The starting design is a nanobody modelled against the transcriptional regulator MraZ. All the structures and binding outcomes here are computer predictions, and none is measured.

Target: MFSGAFRPKVDAKGRLAIPKQYRDQLDRGAVISIGPETVLTIYPKTEWDNLRDVLRSPLTATPEQRELSRAMSALAVPCEFDAQGRVTLSHEQRRLAGIEPESTTVVIGNQTVVEIWAEARWDSYSAGAFSNFTDNVNKVTRSI

Starting nanobody: EVQLVESGGGLVQAGGSLRLSCVASGIAVSTETMAWYRQPPGNERDWVATIVDELKAYADSVKGRFTVSRDNAKNTLYLQMNSLEPEDTATYYCWDNDDFIWGQGTLVTVSS

This is the structural model for those sequences.
Amino acid sequence: MFSGAFRPKVDAKGRLAIPKQYRDQLDRGAVISIGPETVLTIYPKTEWDNLRDVLRSPLTATPEQRELSRAMSALAVPCEFDAQGRVTLSHEQRRLAGIEPESTTVVIGNQTVVEIWAEARWDSYSAGAFSNFTDNVNKVTRSI
Amino acid sequence: EVQLVESGGGLVQAGGSLRLSCVASGIAVSTETMAWYRQPPGNERDWVATIVDELKAYADSVKGRFTVSRDNAKNTLYLQMNSLEPEDTATYYCWDNDDFIWGQGTLVTVSS
């Protein structure tokens, strides 16, 4: 189970530190590929297997699901951590996700997966997604 | 139980050609997303090529020179490397993206 948010910097070679609490749950292996909104996503093996079963089912998979599976597989890279707990993002992955060299990212636990966002894309996305949350925070602040 | 065994590495002169093989057991290469990676001396592993179904994808640095293919009857993944350059010197690894299994690697050295 992945939860929380962190804001690490990616280095000039595309390496990004992943929190130890996430890495501890990825010891059976993981891949980094694309997810919704072109967000880079770390899929643990169990979640990758589930996704493959759905998208490549000979009984139920549509041509569109097969095409999506093919694209995600082509973009997938092994998620292996170096001695400093960093993963390397491919150049194509960084390009698709809008991650510039030496920029800040937002690394988010999303229950079964870990998401990696360019900071600007996360800030833009979350502004809309958190509108009700912002209103509730304002109400609590004024009631104190 | 899943094993990948690379072979075909060696010393080759710049401009030469070499074909790497990755023999699989415990899985069928025809149903897997398979890839080649390489690790230059003192550097991190770099993606080279991926094959999934009929789709073949290549890193920009090898496009037009390298070809990934497979022989389903021999359960073998291939990497044909042409017009080799000294920058292609690396240990080459076969990767099964669906089982998260690496081969042991085979060393390719490209000399001047």

Numbering runs sequentially along each chain and follows no antibody scheme. In the nanobody's CDR3, F100 rests against the target's G29, A30, V31, K45 and W48, while D98 pairs with target R52. In CDR2, D53 forms salt bridges with target R56, R66 and R70, and V52 and L55 lean on R70. T33 in CDR1 hydrogen bonds to target S73. The binder's Y37, W95 and W102 gather around target P78, and its framework R45 pairs with target E80.

Changing T to N at position 31, in CDR1, probably makes no difference to binding. T31 has no consistent contact, whereas N31 hydrogen bonds to target R52 through its backbone. That bond needs no particular side chain and brings no evident gain, so the starting design remains the running best.

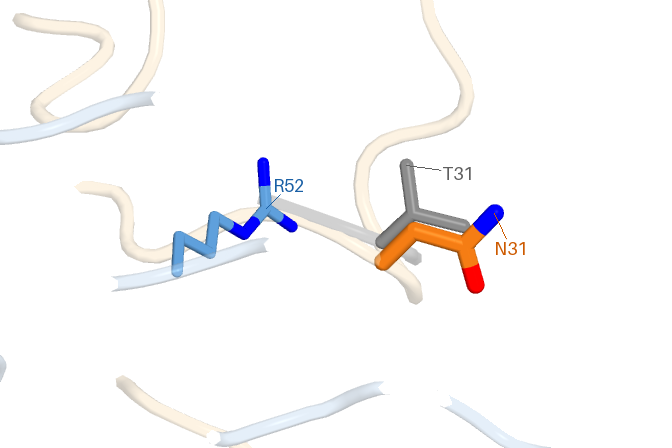
T to N at position 31 beside target R52, with the old side chain gray, the new one orange and the target blue. Dashes in these pictures mark polar contacts in a single prediction; the discussion ignores those that don't recur across predictions.

With D to L at position 99, in CDR3, the binder is predicted to bind the target less readily. D99 only grazes target K45, and with leucine the model cannot place the binder reliably. Removing a negative charge near a lysine is a plausible cause, even where direct contact is light. D99 stays.

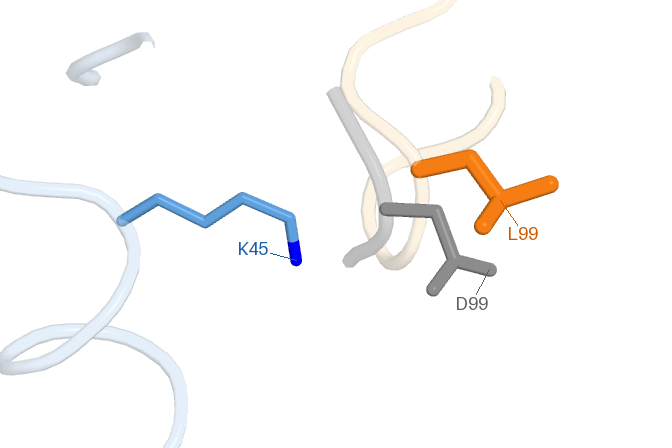
D to L at position 99, with target K45.

Introducing F to L at position 100 is expected to lower binding. The phenylalanine lies against target G29, A30, V31, K45 and W48, and the leucine version finds no dependable docking position. Leucine is also hydrophobic, but it is shorter and branched, so it may fit this patch poorly. The running best keeps F100.

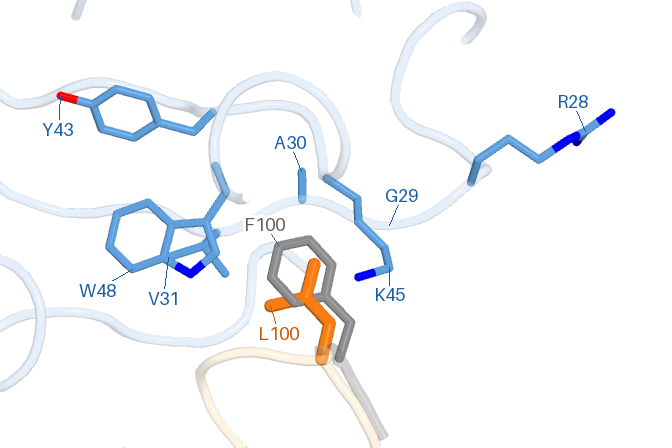
F to L at position 100, with target G29, A30, V31, K45 and W48.

The model says D to E at position 99 strengthens the interface. Where aspartate only brushes target K45, glutamate forms a salt bridge with it, presumably because the extra methylene brings the same charge within reach. The backbone of binder T31 also picks up a hydrogen bond to target R52. This design becomes the running best.

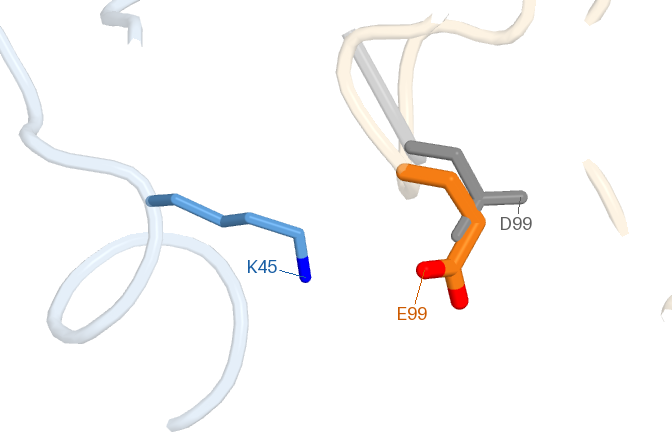
D to E at position 99, with target K45.

Changing D to Y at position 53, in CDR2, is likely very detrimental to binding relative to the running best. D53 pairs with target R56 and R70 and sits snugly against the latter. With tyrosine, no convincing complex emerges. A bulky neutral ring cannot replace those salt bridges, which may explain the drop, and D53 stays.

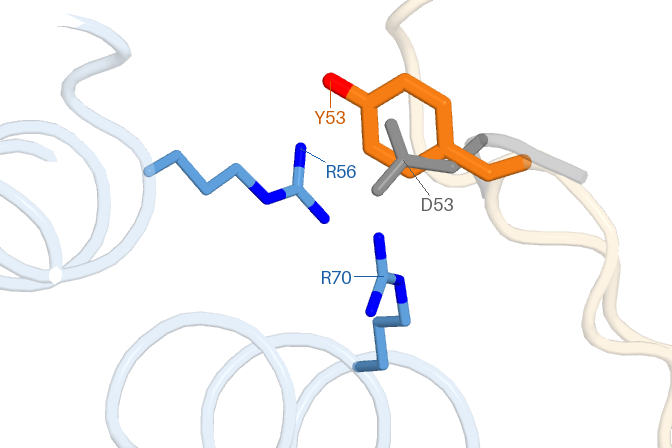
D to Y at position 53, with target R56 and R70.

Swapping N to M at position 97, in CDR3, probably impairs binding severely. N97 hydrogen bonds to target W48 through its backbone, and with methionine the binder's placement becomes uncertain. Methionine has the same backbone atoms, so that contact does not explain the loss. The change is dropped.

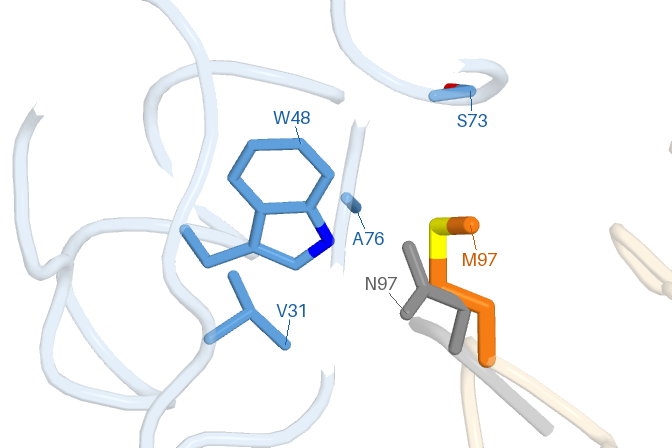
N to M at position 97, with target V31, W48, S73 and A76.

With N to L at position 97, the binder is again predicted to bind less readily, though the drop is smaller than with methionine. There is no trustworthy pose in which to look for the bond to target W48. Leucine is close to asparagine in size, so I suspect the polar amide matters here. N97 stays.

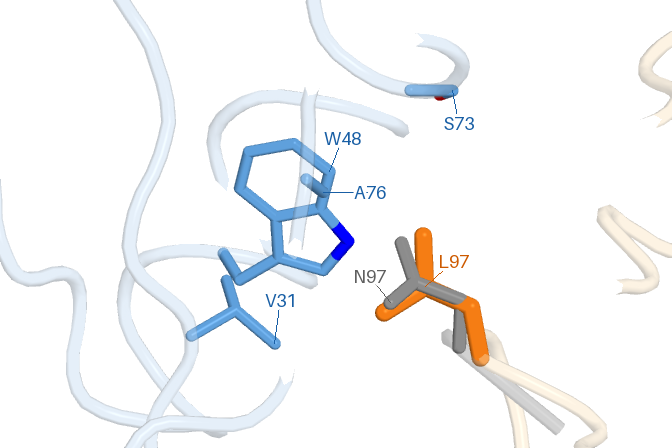
N to L at position 97, with target V31, W48, S73 and A76.

Introducing E to D at position 54, D to S at position 98 and E to A at position 99 together is expected to lower binding sharply. E54 in CDR2 has no regular partner, but D98 hydrogen bonds to target W48 and pairs with R52, and E99 pairs with target K45. The model cannot settle on a pose for this design. Removing both CDR3 charges is the likely problem, although the effects cannot be separated. None of these changes is kept.

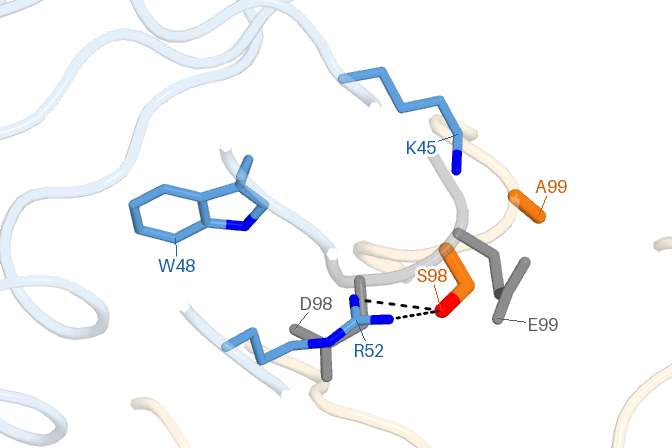
D to S at position 98 and E to A at position 99, with target K45, W48 and R52.

The model says F to M at position 100 greatly strengthens the interface. Methionine keeps the contacts with target G29, A30, V31, K45 and W48, giving up only the one that phenylalanine makes with P44 in the running best. The contacts alone do not explain so large a gain. My guess is that a flexible, unbranched chain adapts to the patch better than a rigid ring or a branched leucine. This is the new running best, carrying E99 and M100.

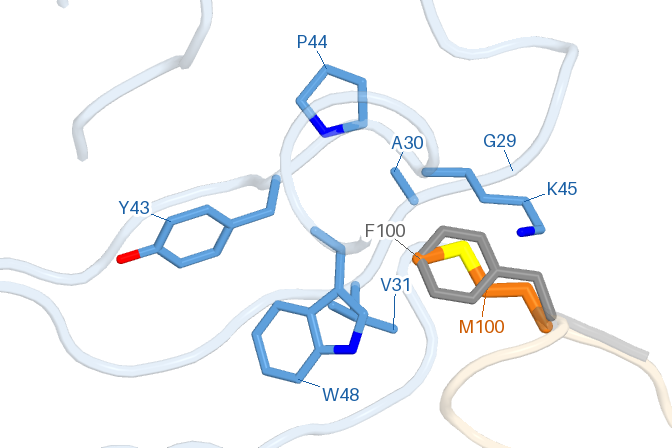
F to M at position 100, with target G29, A30, V31, P44, K45 and W48.

Changing D to E at position 53 is likely strongly detrimental to binding. Aspartate bridges target R56 and R70, whereas glutamate holds only R70. Binder V52 gains contact with target A74, but binder T31 loses its backbone bond to target R52. The charge is unchanged, so the longer chain seems to position it less well in this setting. D53 stays.

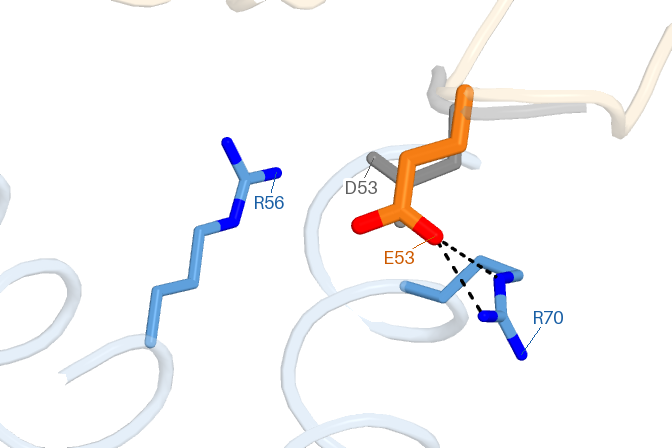
D to E at position 53, with target R56 and R70.

Combining T to V at position 31, D to E at position 53 and M to Y at position 100 probably impairs binding badly. In the running best, these positions supply the backbone bond to target R52, the salt bridges to R56 and R70, and the packing around target V31 and W48. The new design has no reliable bound arrangement. E53 is already unfavorable alone, so this says little about the other changes, and all are dropped.

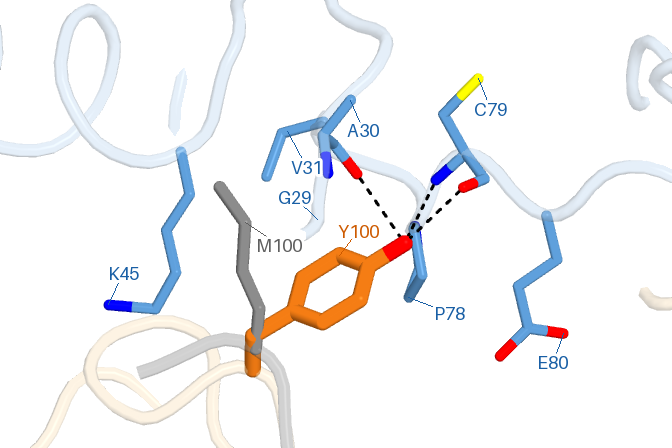
M to Y at position 100, with target G29, A30, V31, K45, P78 and E80.

With M to L at position 100, the binder is predicted to bind far less readily. Methionine's fit against target G29, A30, V31, K45 and W48 gives way to an uncertain pose. Leucine has now lost to both phenylalanine and methionine, which suggests that shape and reach matter as well as hydrophobicity. M100 stays.

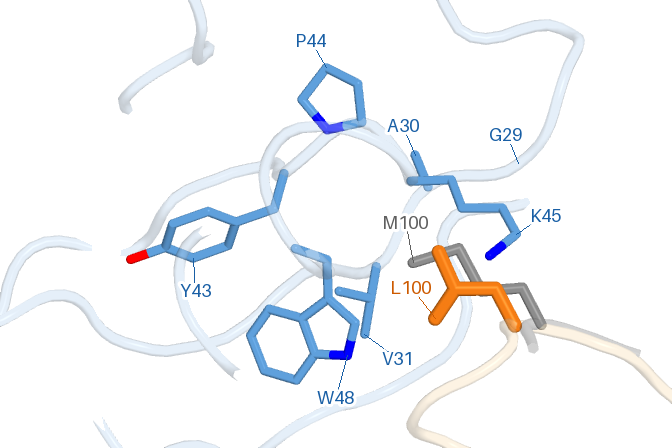
M to L at position 100, with target G29, A30, V31, K45 and W48.

Introducing D to K at position 98 is expected to lower binding steeply. D98 hydrogen bonds to target W48 and lies against R52 in a salt bridge, while the lysine version cannot be docked with any assurance. Reversing the charge beside an arginine presumably turns attraction into repulsion. The running best keeps D98.

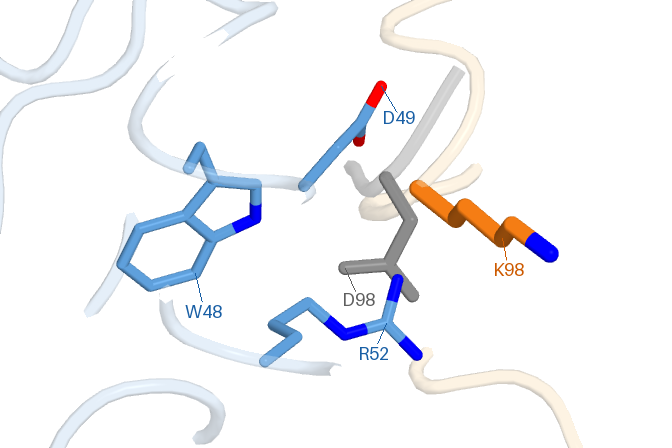
D to K at position 98, with target W48, D49 and R52.

The model says T to P at position 33, D to E at position 53 and N to Q at position 97 together strengthen the interface. P33 still rests on target S73 but lacks threonine's hydrogen bond, and E53 again pairs only with target R70. N97 is only in glancing contact with target V31, W48 and A76 in the running best. Q97 fits against W48, S73 and A76, and hydrogen bonds to both the side chain and the backbone of S73. Binder W95 also gains contact with target V31 and V77, while binder T31 loses its bond to target R52 and binder L55 comes off R70.

Glutamine's longer polar chain is an appealing explanation, especially as methionine and leucine cannot make those hydrogen bonds. Still, neither Q97 nor P33 is tested alone, and E53 may simply be tolerated in their company. All three changes go into the new running best.

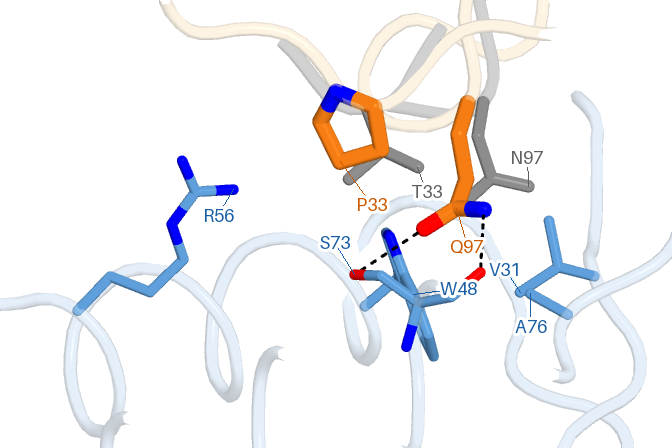
N to Q at position 97 and T to P at position 33, with target V31, W48, R56, S73 and A76.

Changing M to E at position 100 is likely highly detrimental to binding. Methionine covers the largely nonpolar surface around target A30, V31 and W48, and glutamate leaves the model without a credible pose. Burying a carboxylate there probably costs more than nearby target K45 can repay. M100 stays.

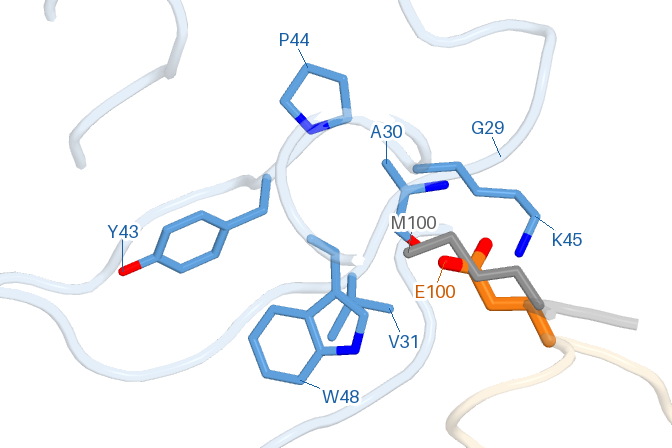
M to E at position 100, with target G29, A30, V31, K45 and W48.

On the current running best, T to N at position 31 probably leaves binding about where it is. Either residue only skims target R56, although binder E53 gains some packing against target R70. Position 31 appears peripheral, and T31 is retained.

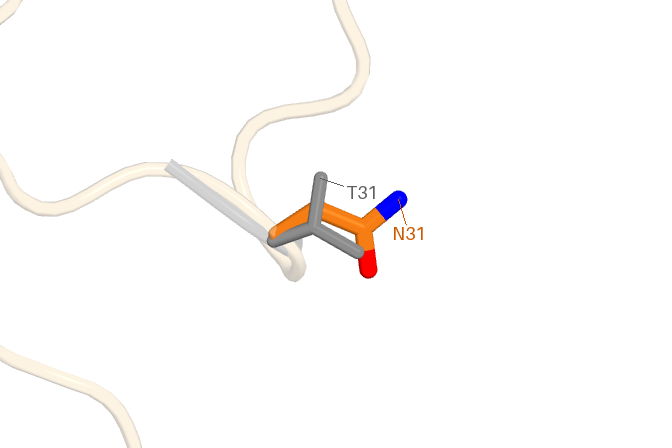
T to N at position 31, with no target residue close enough to be drawn.

With V to I at position 52, L to A at position 55 and M to F at position 100, the binder is predicted to bind much less readily. In CDR2, V52 contacts target R70 and S73, while I52 contacts S73 and A74. Position 55 goes from brushing A74 to brushing R70. F100 covers the same target residues as methionine, plus P44. The earlier comparison at position 100 makes phenylalanine a suspect, but the CDR2 changes may contribute. None is kept.

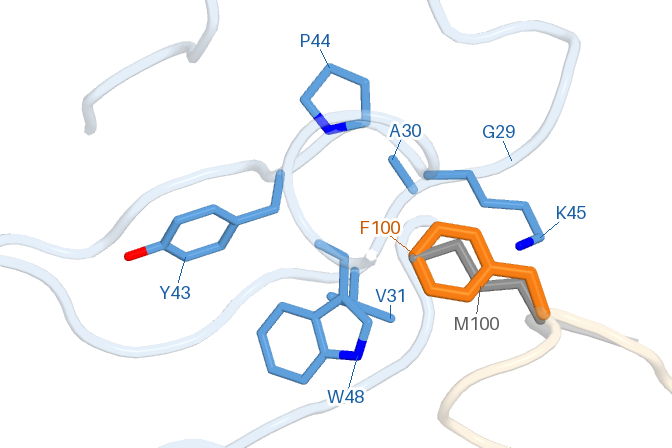
M to F at position 100, with target G29, A30, V31, P44, K45 and W48.

Introducing M to Y at position 100 on its own is expected to lower binding substantially. Tyrosine keeps target G29 and A30 but leaves V31, K45 and W48. It instead lies against P78 and hydrogen bonds to target E80 and the backbone of C79, while binder V52 gains contact with target A74. The new contacts apparently do not make up for vacating methionine's patch, so the running best stands.

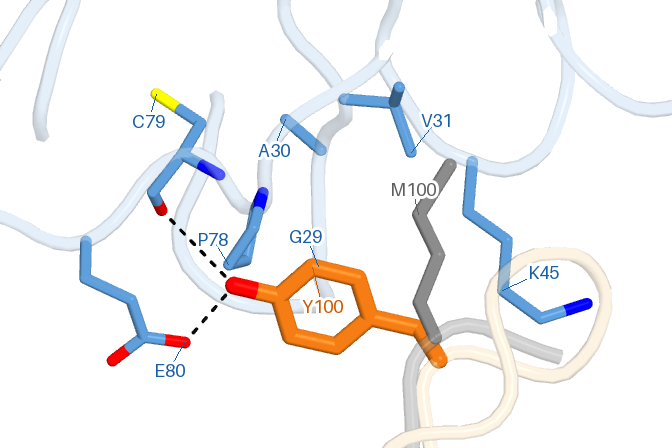
M to Y at position 100, with target G29, A30, V31, K45, P78, C79 and E80.

The best design overall carries P33, E53, Q97, E99 and M100. It is predicted to bind far better than the start, with moderate confidence in the modelled interface.

Final nanobody: EVQLVESGGGLVQAGGSLRLSCVASGIAVSTEPMAWYRQPPGNERDWVATIVEELKAYADSVKGRFTVSRDNAKNTLYLQMNSLEPEDTATYYCWDQDEMIWGQGTLVTVSS

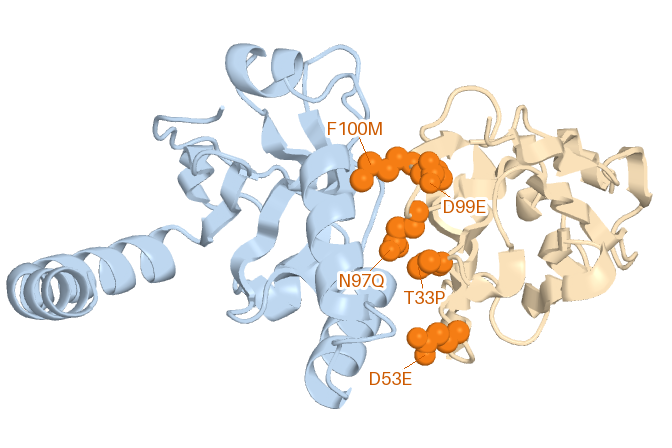
The final complex, with the target pale blue, the binder pale orange and side chains that differ from the start as orange spheres.

Against MraZ, the predictions favor a CDR3 that sets a flexible hydrophobic side chain beside acidic ones. Position 100 does best with methionine against target G29, A30, V31, K45 and W48. Position 99 prefers glutamate, which reaches target K45, and position 98 suits aspartate facing target R52 and R56. Position 97 appears to want an amide, with glutamine reaching target S73 in the design that also has P33 and E53. Position 53 suits an acid facing target R70, though glutamate does well only in that combination. The binder's Y37, R45, W95 and W102 hold the target loop around P78 and E80 in both the first and final models, but are never varied.

The predictions argue against leucine, tyrosine or glutamate at position 100, leucine or methionine at 97, lysine at 98, leucine at 99 and tyrosine at 53. More generally, they favor keeping the binder's negative charges opposite the basic residues on the target's helices.